Designing a minibinder against DndE

The target is the DNA sulfur modification protein DndE from Pseudomonadota, possibly a single domain of it: MERVKLTSTARNQLATIKRRTGIEHNNAICRHALCISLANPSVPPDENFAFAGGLEIDWRTLTGGQDDLYTNLLIVRLLSEGKRVSEDAIRQAFLQHVHRGLSYLVSRREEDLLAELASTLAHTV

The starting design is a 94-residue minibinder: GKKEKGLKDFDKLEEAVIKQFRPKLEDLVKIFRSELPGGSPEMEEDLDEMEEIFEDEDISDEDQIKKLSKVLSKFVKRLQKKEEKKEKKKKKKR

Folding the sequences together gives this model.
Amino acid sequence: MERVKLTSTARNQLATIKRRTGIEHNNAICRHALCISLANPSVPPDENFAFAGGLEIDWRTLTGGQDDLYTNLLIVRLLSEGKRVSEDAIRQAFLQHVHRGLSYLVSRREEDLLAELASTLAHTV
Amino acid sequence: GKKEKGLKDFDKLEEAVIKQFRPKLEDLVKIFRSELPGGSPEMEEDLDEMEEIFEDEDISDEDQIKKLSKVLSKFVKRLQKKEEKKEKKKKKKR
Repeated sequence: MERVKLTSTARNQLATIKRRTGIEHNNAICRHALCISLANPSVPPDENFAFAGGLEIDWRTLTGGQDDLYTNLLIVRLLSEGKRVSEDAIRQAFLQHVHRGLSYLVSRREEDLLAELASTLAHTV
Repeated sequence: GKKEKGLKDFDKLEEAVIKQFRPKLEDLVKIFRSELPGGSPEMEEDLDEMEEIFEDEDISDEDQIKKLSKVLSKFVKRLQKKEEKKEKKKKKKR
């Protein structure tokens, strides 16, 4: 997985999140979004994503040089859900999780989100 | 400020999710051993290697994650090949 695509909705959400949080880079926000969604034990919605007007990012840039780590986080998540692992499945899992995470960040204040996720992580250890 | 505190809290969440990688993989290894009767010897060796890495107390968390990621990549490639072989047998029996 060398490049990943984001929807136009995600691009707009990133702009909003930058303003609210002061985080300067799309890649850092995407990593936070991905981890927020991975911490949620529920299966993200299966969607057909449309990329017109969106963003394309190198996977190495998005992951901050930790390509293998984040790919393996997605693989472990897919395997935990009893799903087959393929490049297409990993790409779809990335899309599902990053878009769910961005939607969550945009809809909540940071303070509320972190408290909720901390409670979730304590239960799933 | 408040924005600086929020960013630090997201970094902590990211670290917490990454630290869950090892215990989740440990649980998966147990599942794969119980669900892979007749798995290849190479796949069993991959599971053994992952367990040895889990038990190695002399390596850093970063090195552990790197080693586990490498073995997991091998295991996944073998699992995909096994699934492709099953699909070919299905087509021949039709």

All structures here are computed, and every effect on binding is an estimate that no experiment has tested.

Would E14N hurt the binder's grip on the target? Yes, it is predicted to weaken binding. Glu14, in the binder's first helix, forms a salt bridge with the target's Arg31, hydrogen bonds to its His32 and Tyr70, and rests against its Cys35. With asparagine, the model finds no reliable placement for the binder, probably because a shorter, neutral side chain cannot sustain that network. The starting design remains the reference, the best design so far, on which each new swap is made.

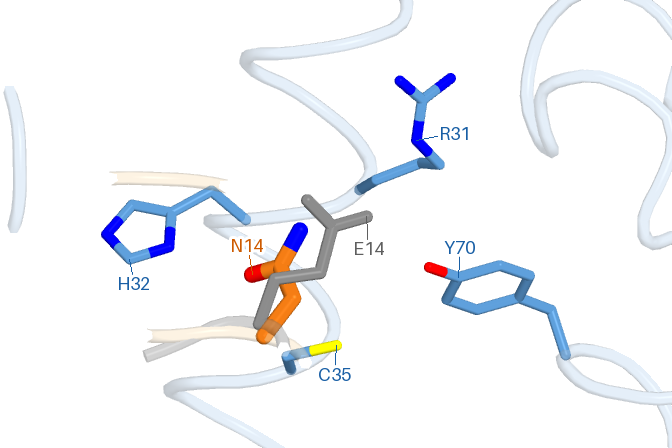
E14N is shown with the old side chain in gray, the new one in orange, and target residues Arg31, His32, Cys35 and Tyr70 in blue. The close-ups each come from a single predicted structure, whose polar contacts are dashed; some don't hold up in repeat predictions, and the text doesn't count them.

Does the L25V variant hold onto the target as well as before? Yes, about as well, by prediction. Leucine and valine at this first-helix position both merely graze the target's Val76, so there seems little to lose. Elsewhere, binder Leu72 and Glu83 stop packing against target Ile75 and Arg84, respectively, at no evident cost. The reference keeps Leu25.

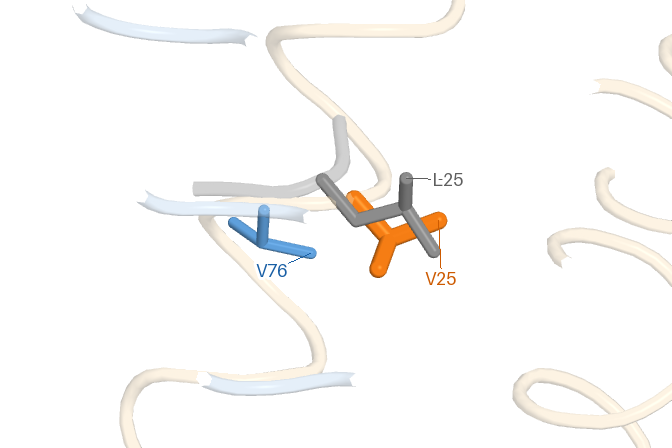
L25V is shown beside the target's Val76.

How does L28N change affinity for the target? It probably lowers it a great deal. Binder Leu28, a turn further along the helix, lies against the target's Val76 and Leu79, and the asparagine variant has no convincing bound arrangement. An amide gives up water when buried, and these hydrocarbon side chains offer no hydrogen bonds in return, which may explain the loss. Leu28 stays.

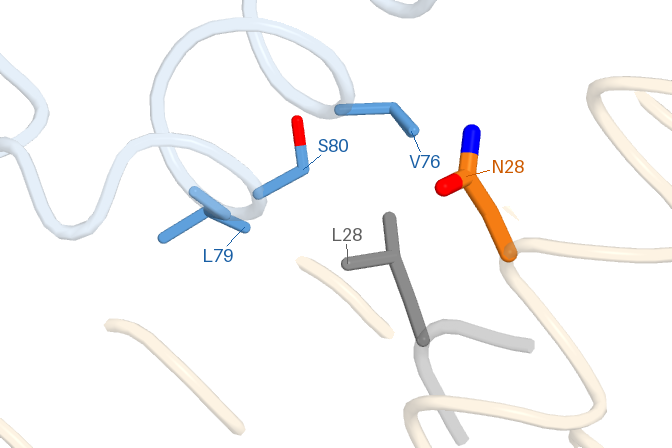
L28N is shown with target residues Val76, Leu79 and Ser80.

What is the expected affinity change for L7E? A decrease. Leu7, early in the binder's first helix, touches the target's Ile23, whereas glutamate only brushes its Ala28. The binder shifts, losing contact with target Thr21 and Leu114 while gaining packing against Leu38, Tyr70 and Ile75. A charge here may push this end of the helix out of place. The swap is dropped.

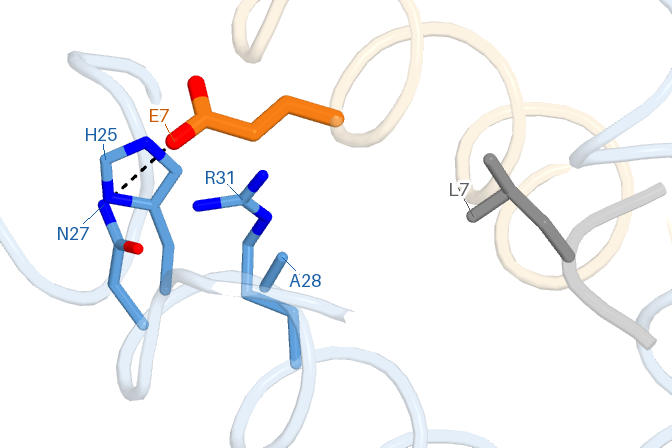
L7E is shown near target His25, Asn27, Ala28 and Arg31, with the old binder laid onto the new pose.

What verdict describes the predicted binding consequence of F10N? Decline, and a steep one. Phe10, on the binder's first helix, nestles among the target's His32, Ile36, Leu105, Glu110, Leu113 and Leu114. With asparagine, the binder cannot be placed with confidence. A small polar group is presumably a poor match for these largely oily surroundings, and the reference is unchanged.

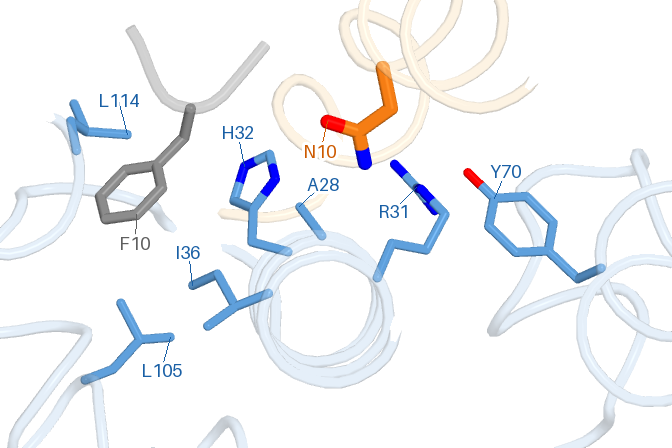
F10N is laid onto the earlier design's pose, near target His32, Ile36, Leu105 and Leu114.

Is the modelled effect of F10T on affinity positive, negative, or null? Negative, though less severe than in the previous round. Threonine also leaves the binder without a dependable position. Its methyl group offers a little hydrophobic surface, but it is probably too short and polar to replace the ring against target His32 and Ile36. Phe10 is retained.

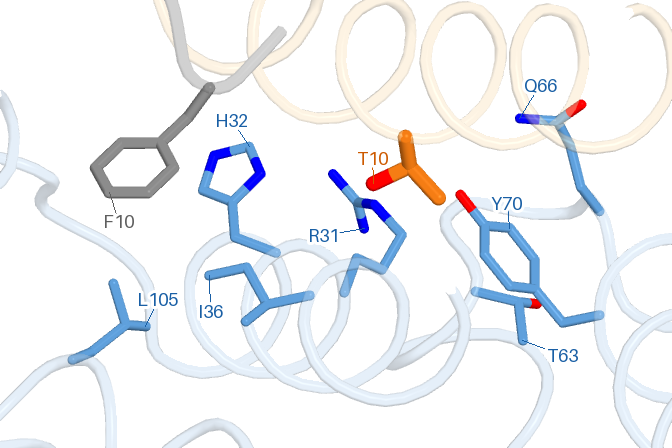
F10T is laid onto the earlier design's pose, near target Arg31, His32, Ile36 and Leu105.

Would F32P hurt the binder's grip? Yes, binding is expected to weaken sharply. Binder Phe32, late in the first helix, leans on the target's Leu79, and no trustworthy complex emerges with proline. Proline both removes the ring and tends to disrupt helices, so this round cannot separate lost packing from a damaged backbone. The reference keeps Phe32.

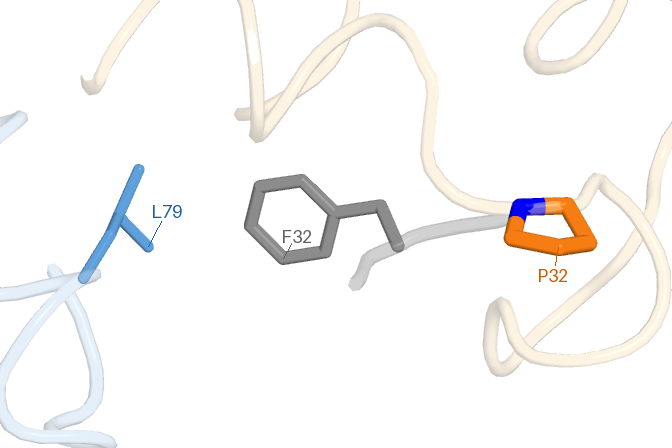
F32P is laid onto the earlier design's pose, beside target Leu79.

Does the Q20H variant hold on as well as the reference? No, it is predicted to hold far less well. Gln20, in the binder's first helix, only skims the target's Val125, yet histidine leaves the whole placement uncertain. The contacts do not explain so large a loss. Gln20 stays.

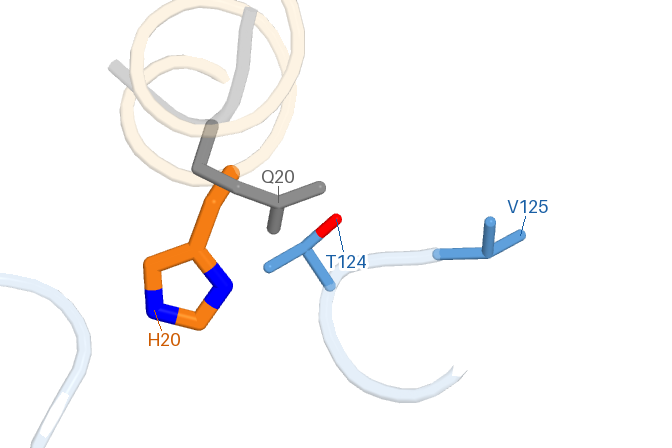
Q20H is shown with the target's Thr124 and Val125.

How does L72F change affinity? It probably raises it greatly. Leu72, in the binder's third helix, meets the target's Asn72 and Ile75. Phenylalanine keeps those partners and also reaches Val76 and Leu79, the target patch that binder Leu28 touches. Fuller coverage of this hydrophobic surface is the likely benefit.

Nearby, binder Ser73 gains a hydrogen bond to target Asn72, and binder Val76 trades target Val85 for Ile75. Binder Gln80 loses its hydrogen bond to the backbone of target Val85, and binder Glu83 its packing against target Arg84. The L72F design becomes the reference.

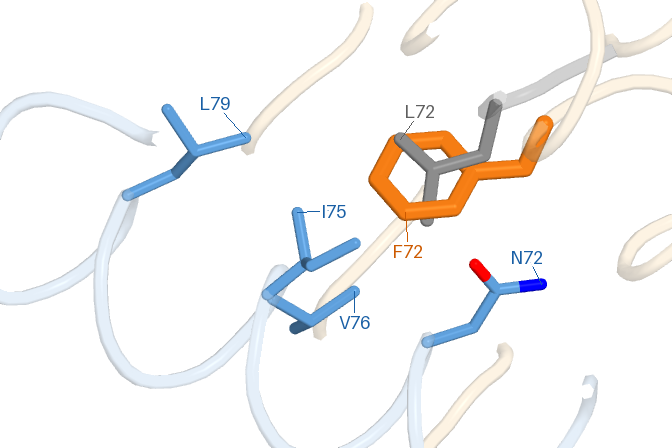
L72F is shown with target residues Asn72, Ile75, Val76 and Leu79.

What is the expected affinity change for L7G? None to speak of. The contact between binder Leu7 and target Ile23 disappears, and glycine finds no lasting partner. Since the side chain can go at so little cost, the earlier trouble with L7E probably comes from adding glutamate more than from removing leucine. The reference keeps Leu7.

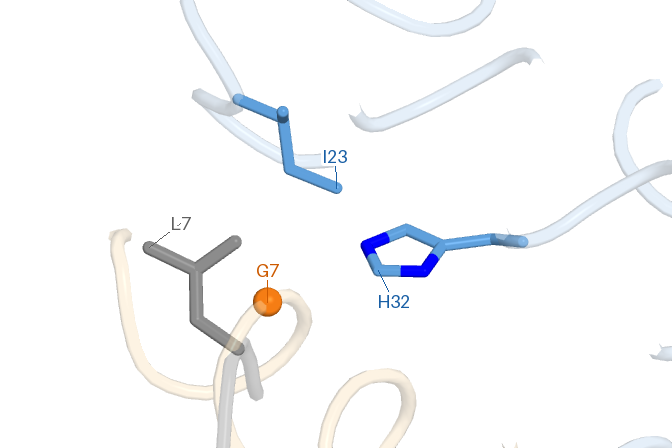
L7G is shown near the target's Ile23 and His32.

What is the predicted consequence of E87H for binding? None. Glu87, toward the end of the binder's third helix, forms a salt bridge with the target's Arg84. Histidine instead hydrogen bonds to that arginine and lies against it, apparently a fair exchange. The swap is not carried forward.

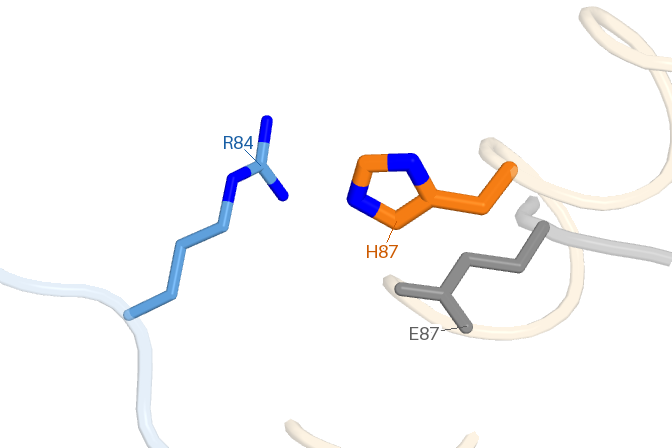
E87H is shown beside the target's Arg84.

Is the computed effect of F72Y on affinity positive, negative, or null? Strongly negative. Tyrosine adds only a hydroxyl to the binder ring that covers target Asn72, Ile75, Val76 and Leu79, yet the model no longer settles on a bound position. The hydroxyl may be crowded, or buried without a partner. Phe72 stays.

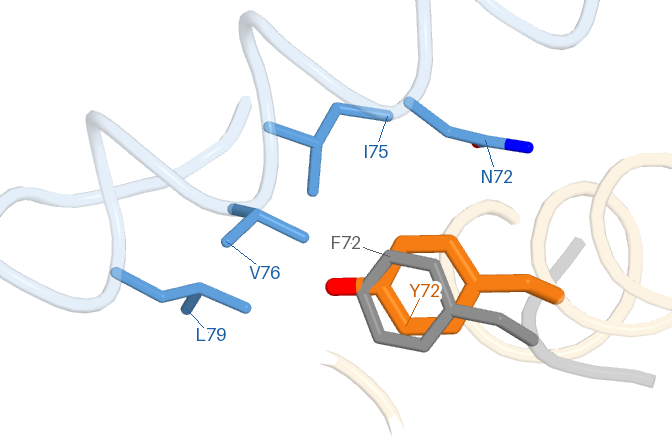
F72Y is shown with the target's Asn72, Ile75, Val76 and Leu79.

Would I18V hurt the binder's grip? No, predicted binding holds steady. At this first-helix position, isoleucine and the slightly smaller valine both contact the target's Leu69, which may be all the site requires. The binder does shift, parting its Asp9 from target Leu114 and its Leu13 from target Leu117, without an apparent penalty. The reference retains Ile18.

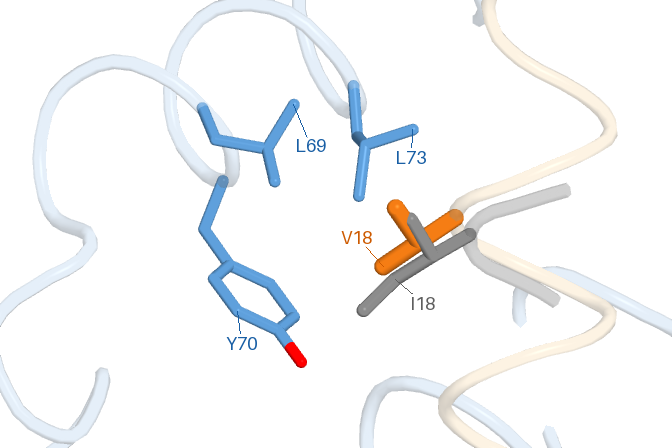
I18V is shown with target residues Leu69, Tyr70 and Leu73.

Does the L28T variant hold on as well as before? No, it is expected to hold less well. Where binder Leu28 sits against the target's Val76 and Leu79, threonine scarcely reaches them. Together with L28N, this suggests that the position needs a side chain both nonpolar and long enough to span the gap. Leucine stays.

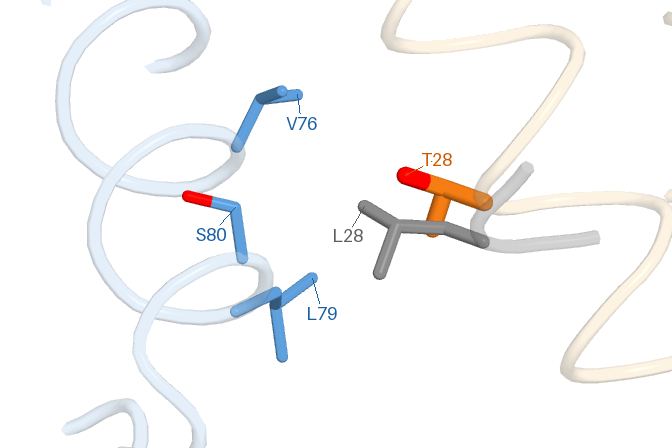
L28T is shown with the target's Val76, Leu79 and Ser80.

How does F10L change affinity? It probably leaves it about the same. In the current reference, binder Phe10 contacts target His32, Ile36, Leu105 and Leu113, while leucine retains only His32 and Leu105. Set beside the asparagine and threonine results on the earlier reference, this suggests that hydrophobic bulk matters more here than an aromatic ring. With nothing gained, Phe10 remains.

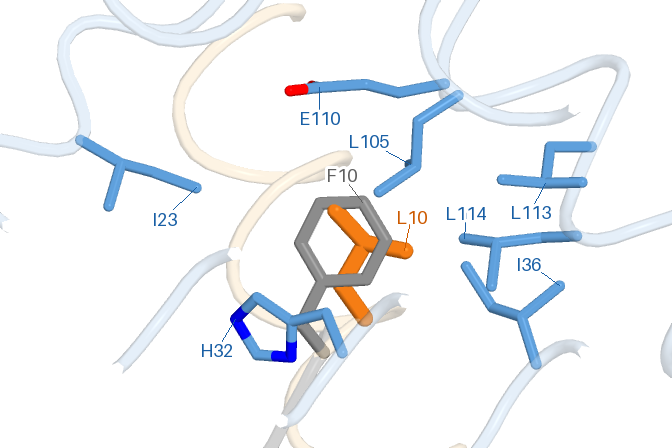
F10L is shown among target residues including His32, Ile36, Leu105 and Leu113.

What is the expected affinity change for F72M? A large decrease. Binder Phe72 spreads across target Asn72, Ile75, Val76 and Leu79, whereas methionine yields no well-defined complex. Leucine, tyrosine and methionine all fall far short of phenylalanine, so this site appears to favor a flat, rigid and wholly nonpolar side chain. The reference is unchanged.

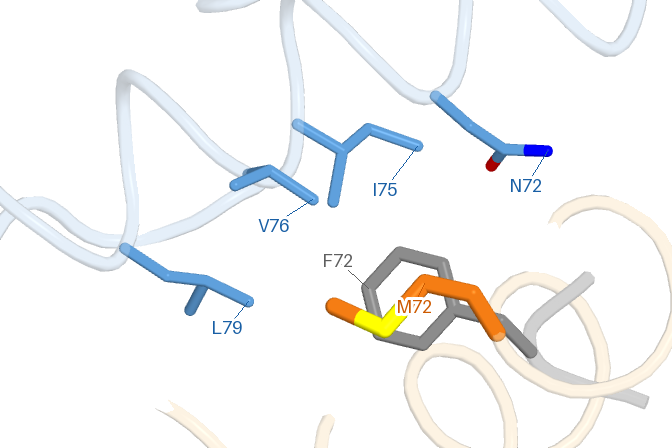
F72M is shown against the target's Asn72, Ile75, Val76 and Leu79.

Which word sums up the modelled binding consequence of S69A? Decline, by a wide margin. Ser69, in the binder's third helix, hydrogen bonds to target Asn72 through its side chain, alongside a backbone hydrogen bond. Alanine keeps only the backbone bond. Binder Gln80 regains its bond to the backbone of target Val85, but that seemingly cannot make up for the missing hydroxyl. Ser69 is kept.

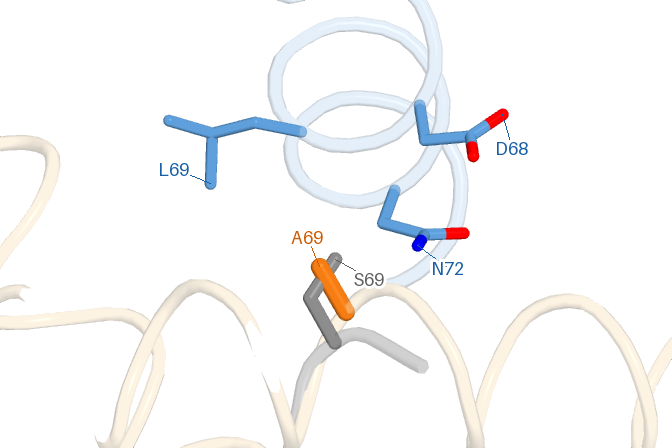
S69A is shown with target residues Asp68, Leu69 and Asn72.

Is the predicted effect of G6V on affinity positive, negative, or null? Positive. Gly6, near the start of the binder's first helix, has only a glancing contact with target Glu110, while valine settles against target Thr21 and Ile23. Binder Lys2 gains a hydrogen bond to the backbone of target Arg20, and binder Leu13 and Ile65 pick up target His32 and Leu69, respectively, although binder Phe10 lets go of target Leu105 and Leu113. Valine plausibly helps by supplying nonpolar surface where glycine has no side chain. The swap is carried forward.

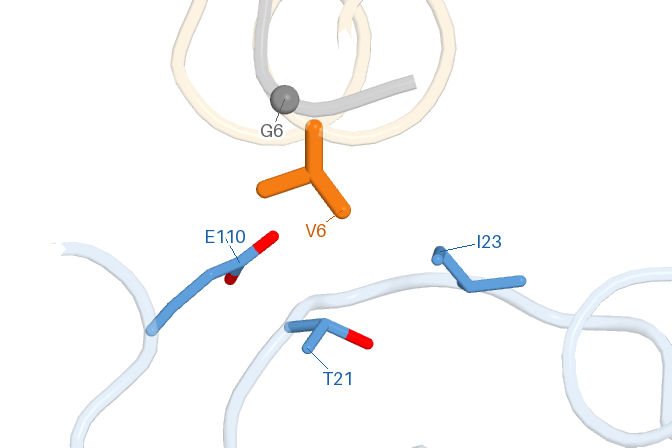
G6V is shown with the target's Thr21, Ile23 and Glu110.

The best design overall is G6V+L72F, which has a confidently modelled interface and is predicted to bind far better than the start: GKKEKVLKDFDKLEEAVIKQFRPKLEDLVKIFRSELPGGSPEMEEDLDEMEEIFEDEDISDEDQIKKLSKVFSKFVKRLQKKEEKKEKKKKKKR

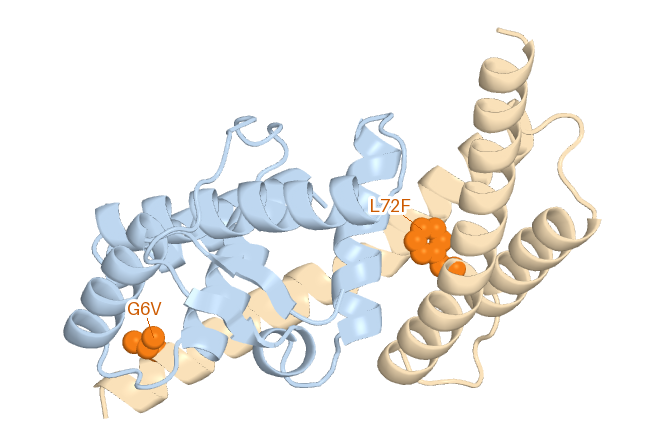
The final complex is shown with the target in pale blue, the binder in pale orange, and the G6V+L72F side chains as orange spheres.

For DndE, the predictions favor a binder that covers the hydrophobic patch at target Ile75, Val76 and Leu79. Phenylalanine is much the best residue tried at binder position 72, supported by a full-length leucine at 28 and by Phe32. Earlier in the binder's first helix, they favor a bulky nonpolar residue at 10, either phenylalanine or leucine, and valine over glycine at 6, facing target Thr21 and Ile23. The preferred polar anchors are binder Glu14, paired with target Arg31, and the hydroxyl of binder Ser69, bonded to target Asn72.

The binder appears to tolerate valine at 18 or 25, glycine at 7 and histidine at 87, each tried singly. The predictions argue against small polar residues at 10 and 28, tyrosine or methionine at 72, glutamate at 7, proline at 32, and the loss of either polar anchor. They also favor keeping glutamine over histidine at 20, although its contacts do not reveal why.